Antibody variants against a DUF4377 domain-containing protein

The target was a DUF4377 domain-containing protein from Flavobacteriaceae: MFSCEDILECIINKRPEIPDKNFAIGSIGYFYSDYLISEINNEPVDEAYDYFYEFYGDLAEGVDFYADHRTFTIEGTPQESGVFEFTIYLYVDPPVSYDEESEEYEDSLCSSSTSKDFSITIY

The starting antibody Fv, numbered sequentially along each chain, was: VH: EVQLVQSGAEVKKPGSSVKVSCKASGGNFRRDPTSWVRQAPGQGLEWMGVIFALFGTTNYAQKFQGRVTITADESTSTAYMELSSLRSEDTAVYYCARTDSSLGSFGLLDYWGQGTLVTVSS VL: NFMLTQPHSVSESPGKTVTISCTRSSGGSIRRYLQWYQQRPGSAPTTVIYDAKKRPSGVPDRFSGSIDSSSNSASLTISGLKTEDEADYYCQSYDFSVRYYVFGGGTKLTVL

Structure prediction before any mutation:
């Protein structure tokens, strides 16, 4: 449960953000590829962090996901139509070559994780 | 306030199955994952698996793959863990535990049931 | 898969300070995504530290958590020890590569 102090910390300090994204509409039998790139708000060097994604929900048969650092990609050739709803979770950590400065990054993070809901429509 | 209430203790024979229930009140049953963790007498905590009820997605620890089935009933806010082909070493207290996503920490087990003792003896 | 290693037991006198370590096996750095649970005999575990350093509401400030990157470990520190702190303590993290919850082996704290 966020407190007033936690809310102020998130305005001033750093937090992970999954962007709002309207995933492209797909079609059965046609290769589908779309992606999003996450960031850490109020962080000029968000490339230095590690990004860990989790996926919960549905994708059309023939479509899967993978991640590469900040980029989360959904692609494949759908074999069924529908509206596929899912949730992406993101966790971020300070740089893996850790030292005293990595603890300062952790101290300025108001939250280490975030989530966002999405849907993809396949005709 | 999230509360998890588990079914009562059971005594089972080797080779049988047990199904333990975990009824949740409060929180977001659909979106918050539910894990099952067991503890044999005098031993540590051992994670068995998780379910994300919104989509029915499960993941099981390799040790239990093929013997454990975790399910959820959204209409009753109840998760279930079924363990088959029971052996004496499956004697343990079985806990359900849930993540509180409001803390912004995925995989934190914030709320625990009271535990269910399953005794497997001949 | 990584493992979390804890000392089997620690002991200390009331009023003193104890530190319990949690060391991640090779193949990766210890992460902020790390929890500490307290378990008294006959009871379910309860959270005393989450996200390496944060305390849930109601946990006394004499419980603190830290990360030491040089030893690839996390620590739970309990100051001003009280007899009611006698319990088993577990660290827990998450392995994103296999999507497993990972527990340490547990540490029995005795307050003498």

All structures and binding effects here were predicted by computation, not measured.

The first variant made the swap light-chain Y94->G in the starting design, the initial running best. The tyrosine lay against target E54 and hydrogen-bonded to it. The change seemed to hurt predicted binding. No reliable bound structure emerged, but glycine has no side chain and presumably left E54 unsupported.

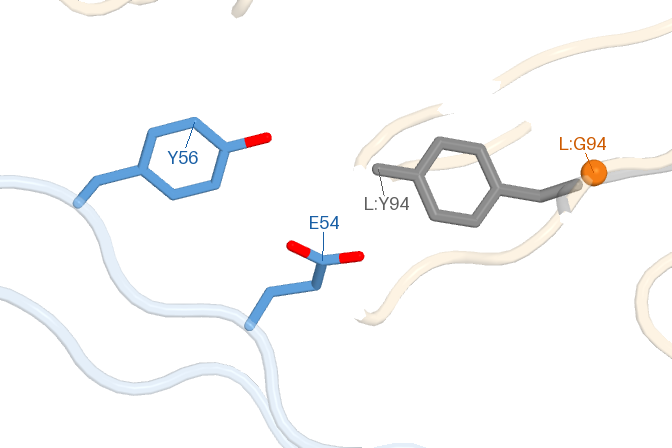
Light-chain Y94->G overlaid on the earlier pose, with the old side chain gray, the new residue orange, and target E54 and Y56 blue. Only one of the repeated predictions is pictured each time, with dashes for its possible hydrogen bonds; the text counts only contacts that most of the models share.

Light-chain R99->D replaced an arginine that rested on target E54, formed a salt bridge with it, and hydrogen-bonded to the backbone of target F55. With this swap, the binder was predicted to grip more loosely than the running best. Its placement was uncertain, although an aspartate would plausibly repel E54.

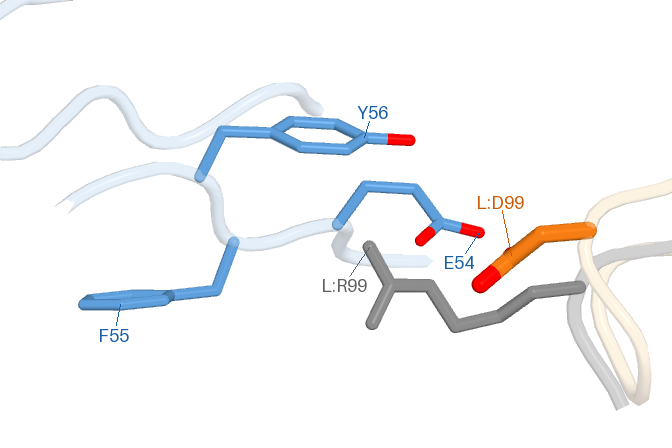
Light-chain R99->D beside target E54, F55 and Y56.

Light-chain F96->I removed a ring that nestled against target F52, E54 and Y91. In short, worse binding was expected. The new contacts could not be assigned, but a branched side chain may fit those target rings less well than a flat one.

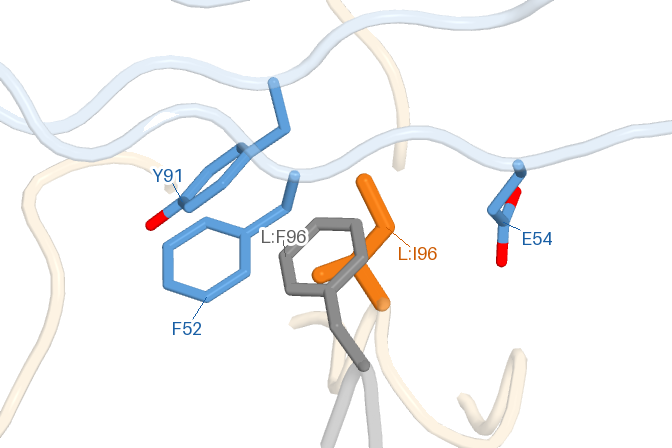
Light-chain F96->I with target F52, E54 and Y91.

Light-chain F96->Y added a hydroxyl to the same ring, at the same patch. This seemed to weaken modelled binding, and the complex could not be positioned with confidence. Taken with the isoleucine result, it suggested a site sensitive to both shape and polarity.

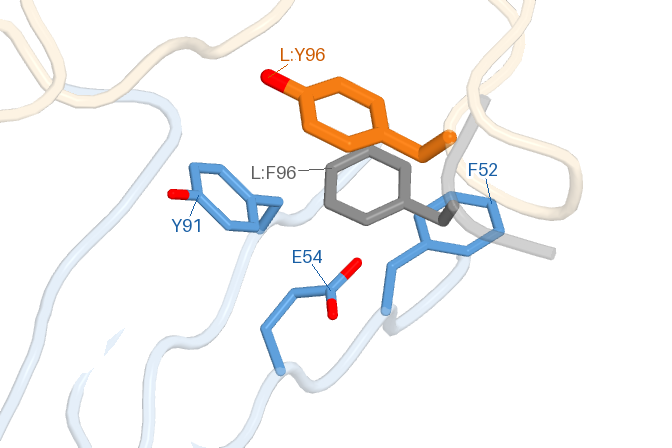
Light-chain F96->Y with target F52, E54 and Y91.

Next came heavy-chain F52->D/heavy-chain S102->M/light-chain R99->E. The phenylalanine touched target Y56, the serine had no lasting target contact, and the arginine held target E54 and the F55 backbone. The predicted grip was looser than that of the running best. No dependable structure resulted. Charge reversal near E54 was again a suspect, but the swaps could not be judged separately.

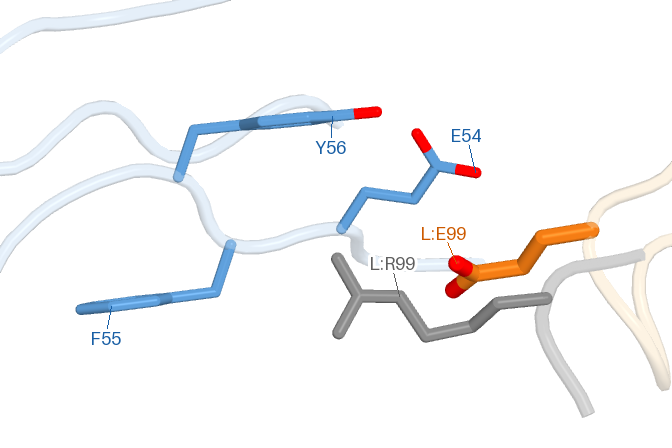
Light-chain R99->E near target E54, F55 and Y56.

In heavy-chain G104->S/light-chain R32->K/light-chain K54->V, the original glycine's backbone hydrogen-bonded to target S113, the arginine leaned on target E106, and the lysine bonded to the backbone of target C110. The short version was a prediction of worse binding. With the bound arrangement unclear, contacts offered no explanation.

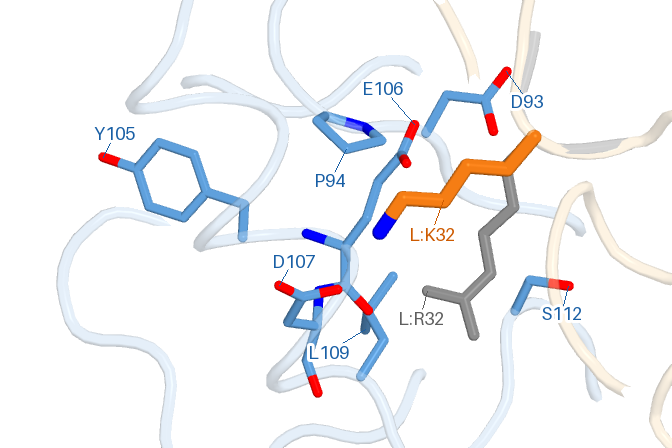
Light-chain R32->K overlaid on the earlier pose, near target D93, P94 and E106.

Heavy-chain G104->R/light-chain R31->K/light-chain D51->E altered that same glycine, an arginine that salt-bridged target D50 and D93 while touching target F52, and an aspartate hydrogen-bonded to target S112. The combination seemed to hurt in the prediction, which gave no trustworthy geometry. Both light-chain swaps preserved charge, so their changed shapes or the bulk and charge added at the glycine may have mattered.

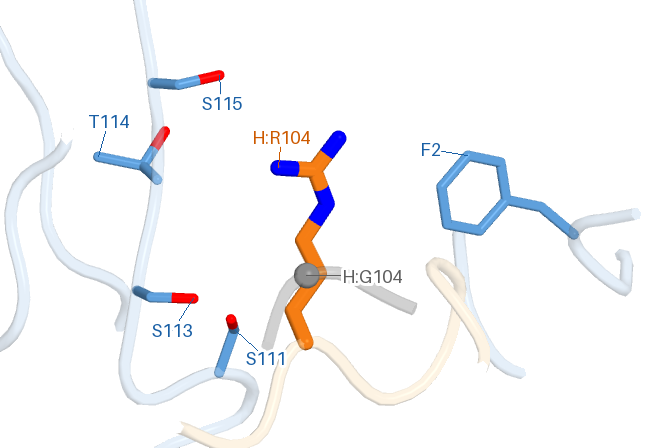
Heavy-chain G104->R near target F2, S111 and S113.

Heavy-chain F55->T/G104->D/F106->Y changed the glycine along with two rings. F55 covered target Y56, G57, E85 and F86, while F106 sat against target E54, Y56, Y89 and Y91. Once these swaps were made, the binder was expected to hold less tightly than the running best, still the starting design. Its position was unresolved. Lost packing and an extra negative charge facing an acidic target were both possible causes.

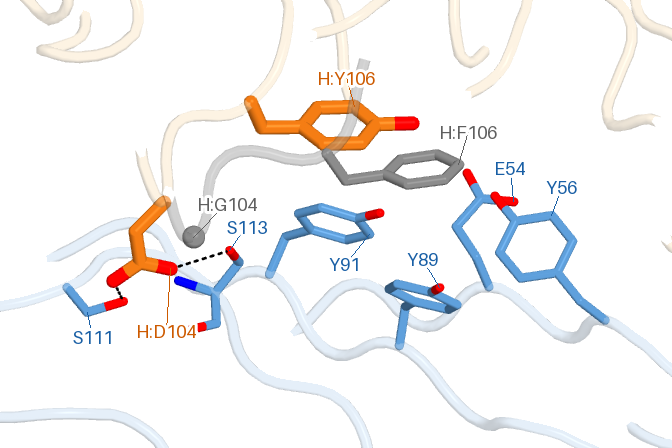
Heavy-chain G104->D/F106->Y with target E54, Y56, Y89, Y91 and S113.

Heavy-chain P33->F replaced a proline in CDR-H1, the first heavy-chain binding loop, that had no consistent contact with the target. In short, far better binding was predicted, and this variant became the running best. The new ring settled against target Y56 and Y89. Covering those tyrosines probably outweighed the loss of the light-chain K53 salt bridge to target E106 and of light-chain F96 packing against target E54.

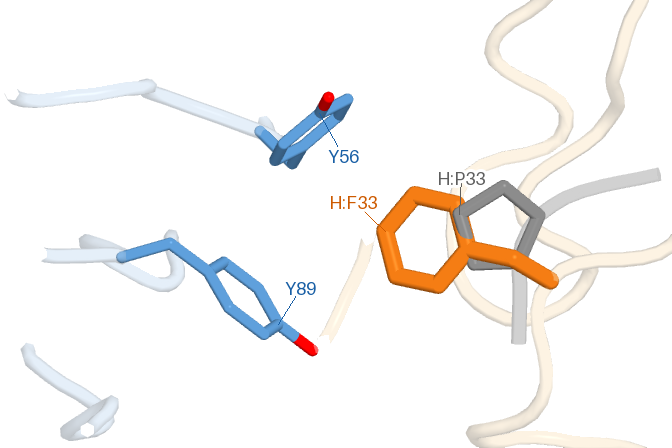
Heavy-chain P33->F beside target Y56 and Y89.

On that background, heavy-chain F52->L exchanged a ring that touched target Y56. The change seemed to do little to predicted binding and was not kept. Leucine also reached Y56, suggesting that a nonaromatic hydrophobic side chain could serve here.

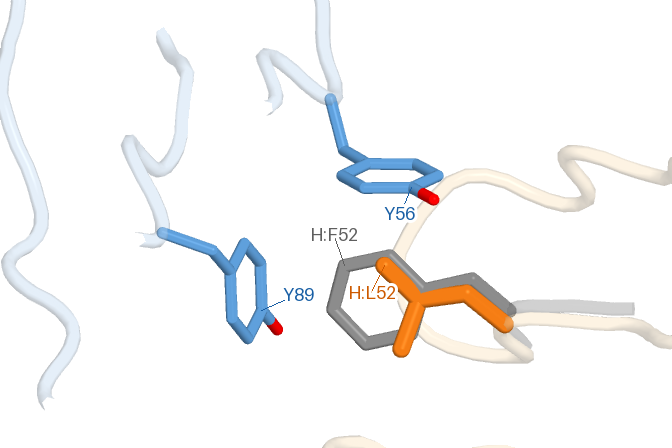
Heavy-chain F52->L beside target Y56 and Y89.

Light-chain R31->W replaced the arginine that paired with target D50 and D93 and lay against target F52. The computed grip was looser than that of the running best, so arginine stayed. Tryptophan only grazed target Y105. Light-chain R32 gained contact with target S112, light-chain Y33 traded its hydrogen bond to target Y91 for bonds to the target V92 and S112 backbones, and heavy-chain F106 left target E54. These shifts apparently could not repay the lost salt bridges.

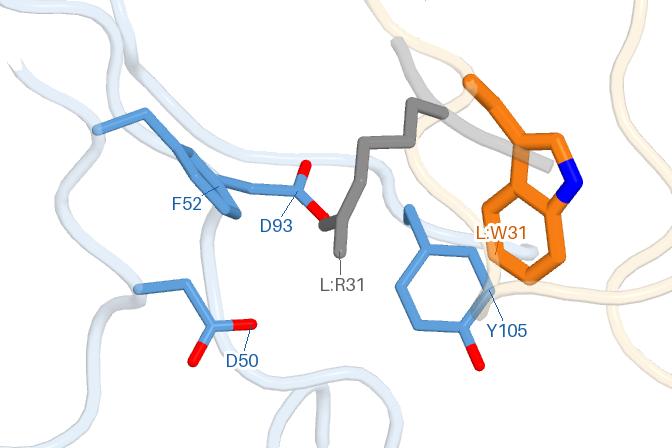
Light-chain R31->W with target D50, F52, D93 and Y105.

The next variant was heavy-chain F55->Y/light-chain S29->R/light-chain K53->L. Beforehand, the phenylalanine covered target Y56, G57, E85 and F86, the serine had no stable target partner, and the lysine touched target E106 and salt-bridged target D107. Put briefly, better binding was expected, and all three swaps entered the running best. The tyrosine exchanged E85 for target T87, hydrogen-bonding to its side chain and backbone. The arginine formed salt bridges with target D50 and D93, and the leucine met target Y105. Added charge pairing was a plausible benefit, though this variant isolated none of the swaps.

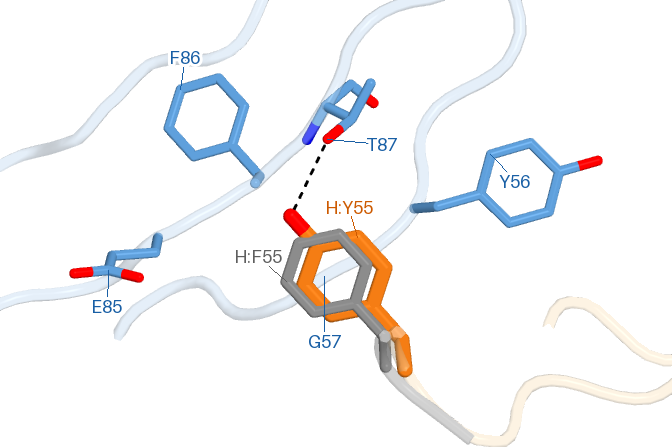
Heavy-chain F55->Y with target Y56, G57, E85, F86 and T87.

Light-chain Y33->N shortened a CDR-L1 residue that lay against target Y91 and hydrogen-bonded to it through its own backbone. The change seemed to help predicted binding and was carried forward. Asparagine kept those contacts, while neighboring light-chain R32 gained a backbone hydrogen bond to Y91 and a salt bridge with target D99. Light-chain L53 also reached target E106. Removing the bulky ring may have let the loop settle closer.

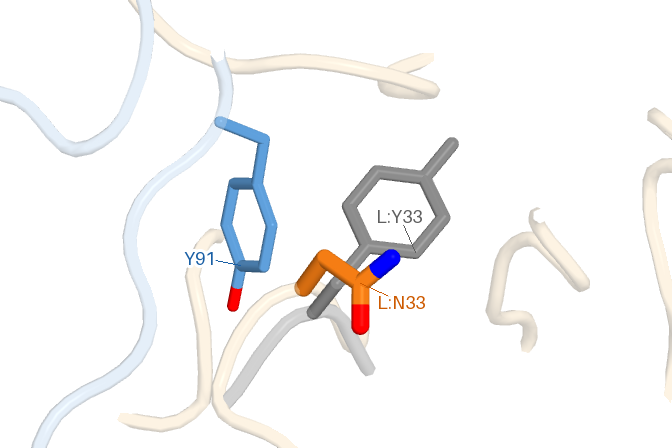
Light-chain Y33->N beside target Y91.

Light-chain R31->N/N33->V/Y50->W changed the arginine at target D50, F52 and D93, the asparagine at target Y91, and a framework tyrosine that just brushed target F2. With these swaps, the binder was predicted to hold more loosely than the running best, and they were dropped. N31 only skimmed Y91 and D93, V33 touched Y91 without the hydrogen bond, and W50 found no regular partner. Light-chain R29 lost a hydrogen bond to the target P94 backbone, and light-chain R32 lost its bonds to target D93 and D99. A disrupted polar network around CDR-L1 was the likely cost.

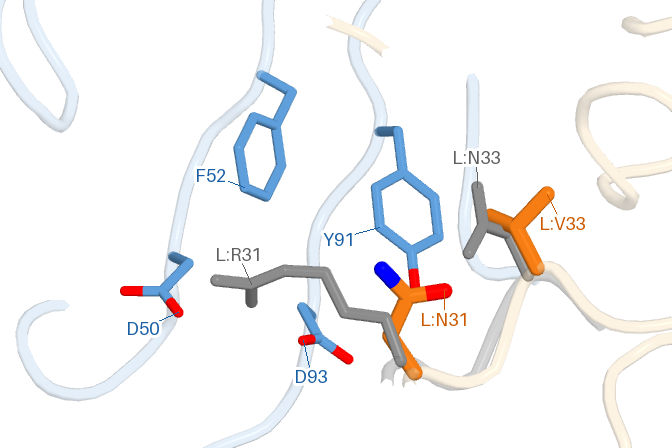
Light-chain R31->N/N33->V with target D50, F52, Y91 and D93.

Heavy-chain Y55->F took the hydroxyl from the tyrosine that hydrogen-bonded to target T87. The short version was little predicted change, and the running best kept tyrosine. Phenylalanine again covered target Y56, G57, E85 and F86, while heavy-chain F106 lost contact with target Y91. The T87 bonds therefore appeared dispensable, hinting that the earlier three-swap gain owed more to light-chain R29, L53 or both.

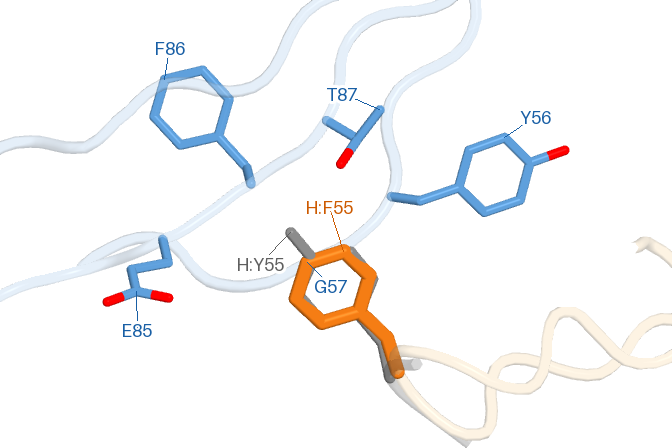
Heavy-chain Y55->F with target Y56, G57, E85, F86 and T87.

Light-chain R31->H/N33->Y/K54->Y replaced the arginine at target D50, F52 and D93, the asparagine at target Y91, and a lysine hydrogen-bonded to the target L109 and C110 backbones. The combination seemed to hurt predicted binding severely and was set aside. H31 rested against Y91, Y33 touched Y91 and target S112 and bonded to the S112 backbone, and Y54 bonded to the target E106 backbone and touched target D107. The salt bridges from light-chain position 31 vanished, as did the one between light-chain R32 and target D99. Lost charge pairing probably contributed, though no single swap could be blamed.

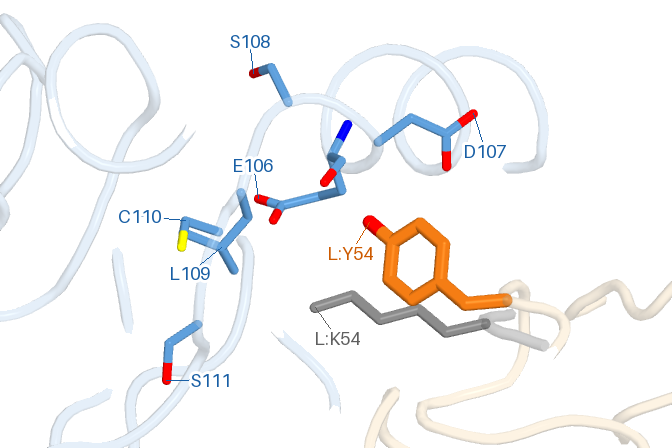
Light-chain K54->Y near target E106, D107, L109 and C110.

The best design overall carried heavy-chain P33->F/F55->Y and light-chain S29->R/Y33->N/K53->L. It was predicted to bind far better than the start, with a confidently modelled interface. Its sequence was: VH: EVQLVQSGAEVKKPGSSVKVSCKASGGNFRRDFTSWVRQAPGQGLEWMGVIFALYGTTNYAQKFQGRVTITADESTSTAYMELSSLRSEDTAVYYCARTDSSLGSFGLLDYWGQGTLVTVSS VL: NFMLTQPHSVSESPGKTVTISCTRSSGGRIRRNLQWYQQRPGSAPTTVIYDALKRPSGVPDRFSGSIDSSSNSASLTISGLKTEDEADYYCQSYDFSVRYYVFGGGTKLTVL

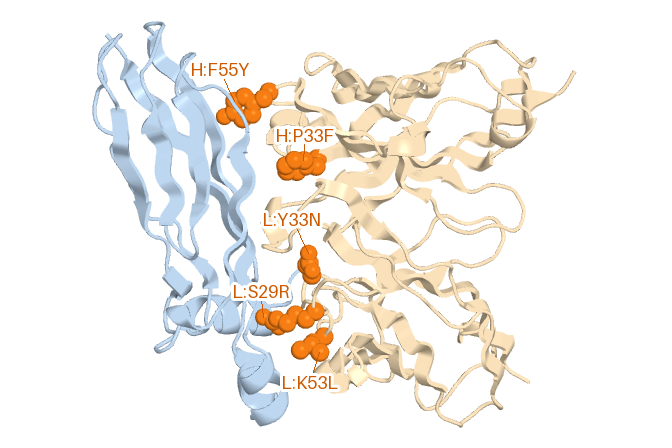
The whole final complex, with the target pale blue, the binder pale orange, and side chains that differ from the start as orange spheres.

The predictions favored hydrophobic cover for the aromatic residues on the target's strands. Phenylalanine at heavy-chain 33, against target Y56 and Y89, gave the largest single-swap gain, and heavy-chain F106 lay against target Y89 and Y91. Heavy-chain 52 accepted phenylalanine or leucine, and heavy-chain 55 accepted phenylalanine or tyrosine. Light-chain 96 was stricter, preferring phenylalanine to both isoleucine and tyrosine.

They also favored partners for the target's acids: arginines at light-chain 29 and 31 for D50 and D93, arginine at light-chain 32 for D99 and E106, and light-chain Y94 and R99 for E54. Of these, R31, Y94 and R99 had support from single swaps. At light-chain 33, asparagine was preferred to the bulkier tyrosine. The changes to avoid, by these predictions, were placing an acid opposite target E54, stripping the side chain from light-chain 94, and giving up the arginine at light-chain 31.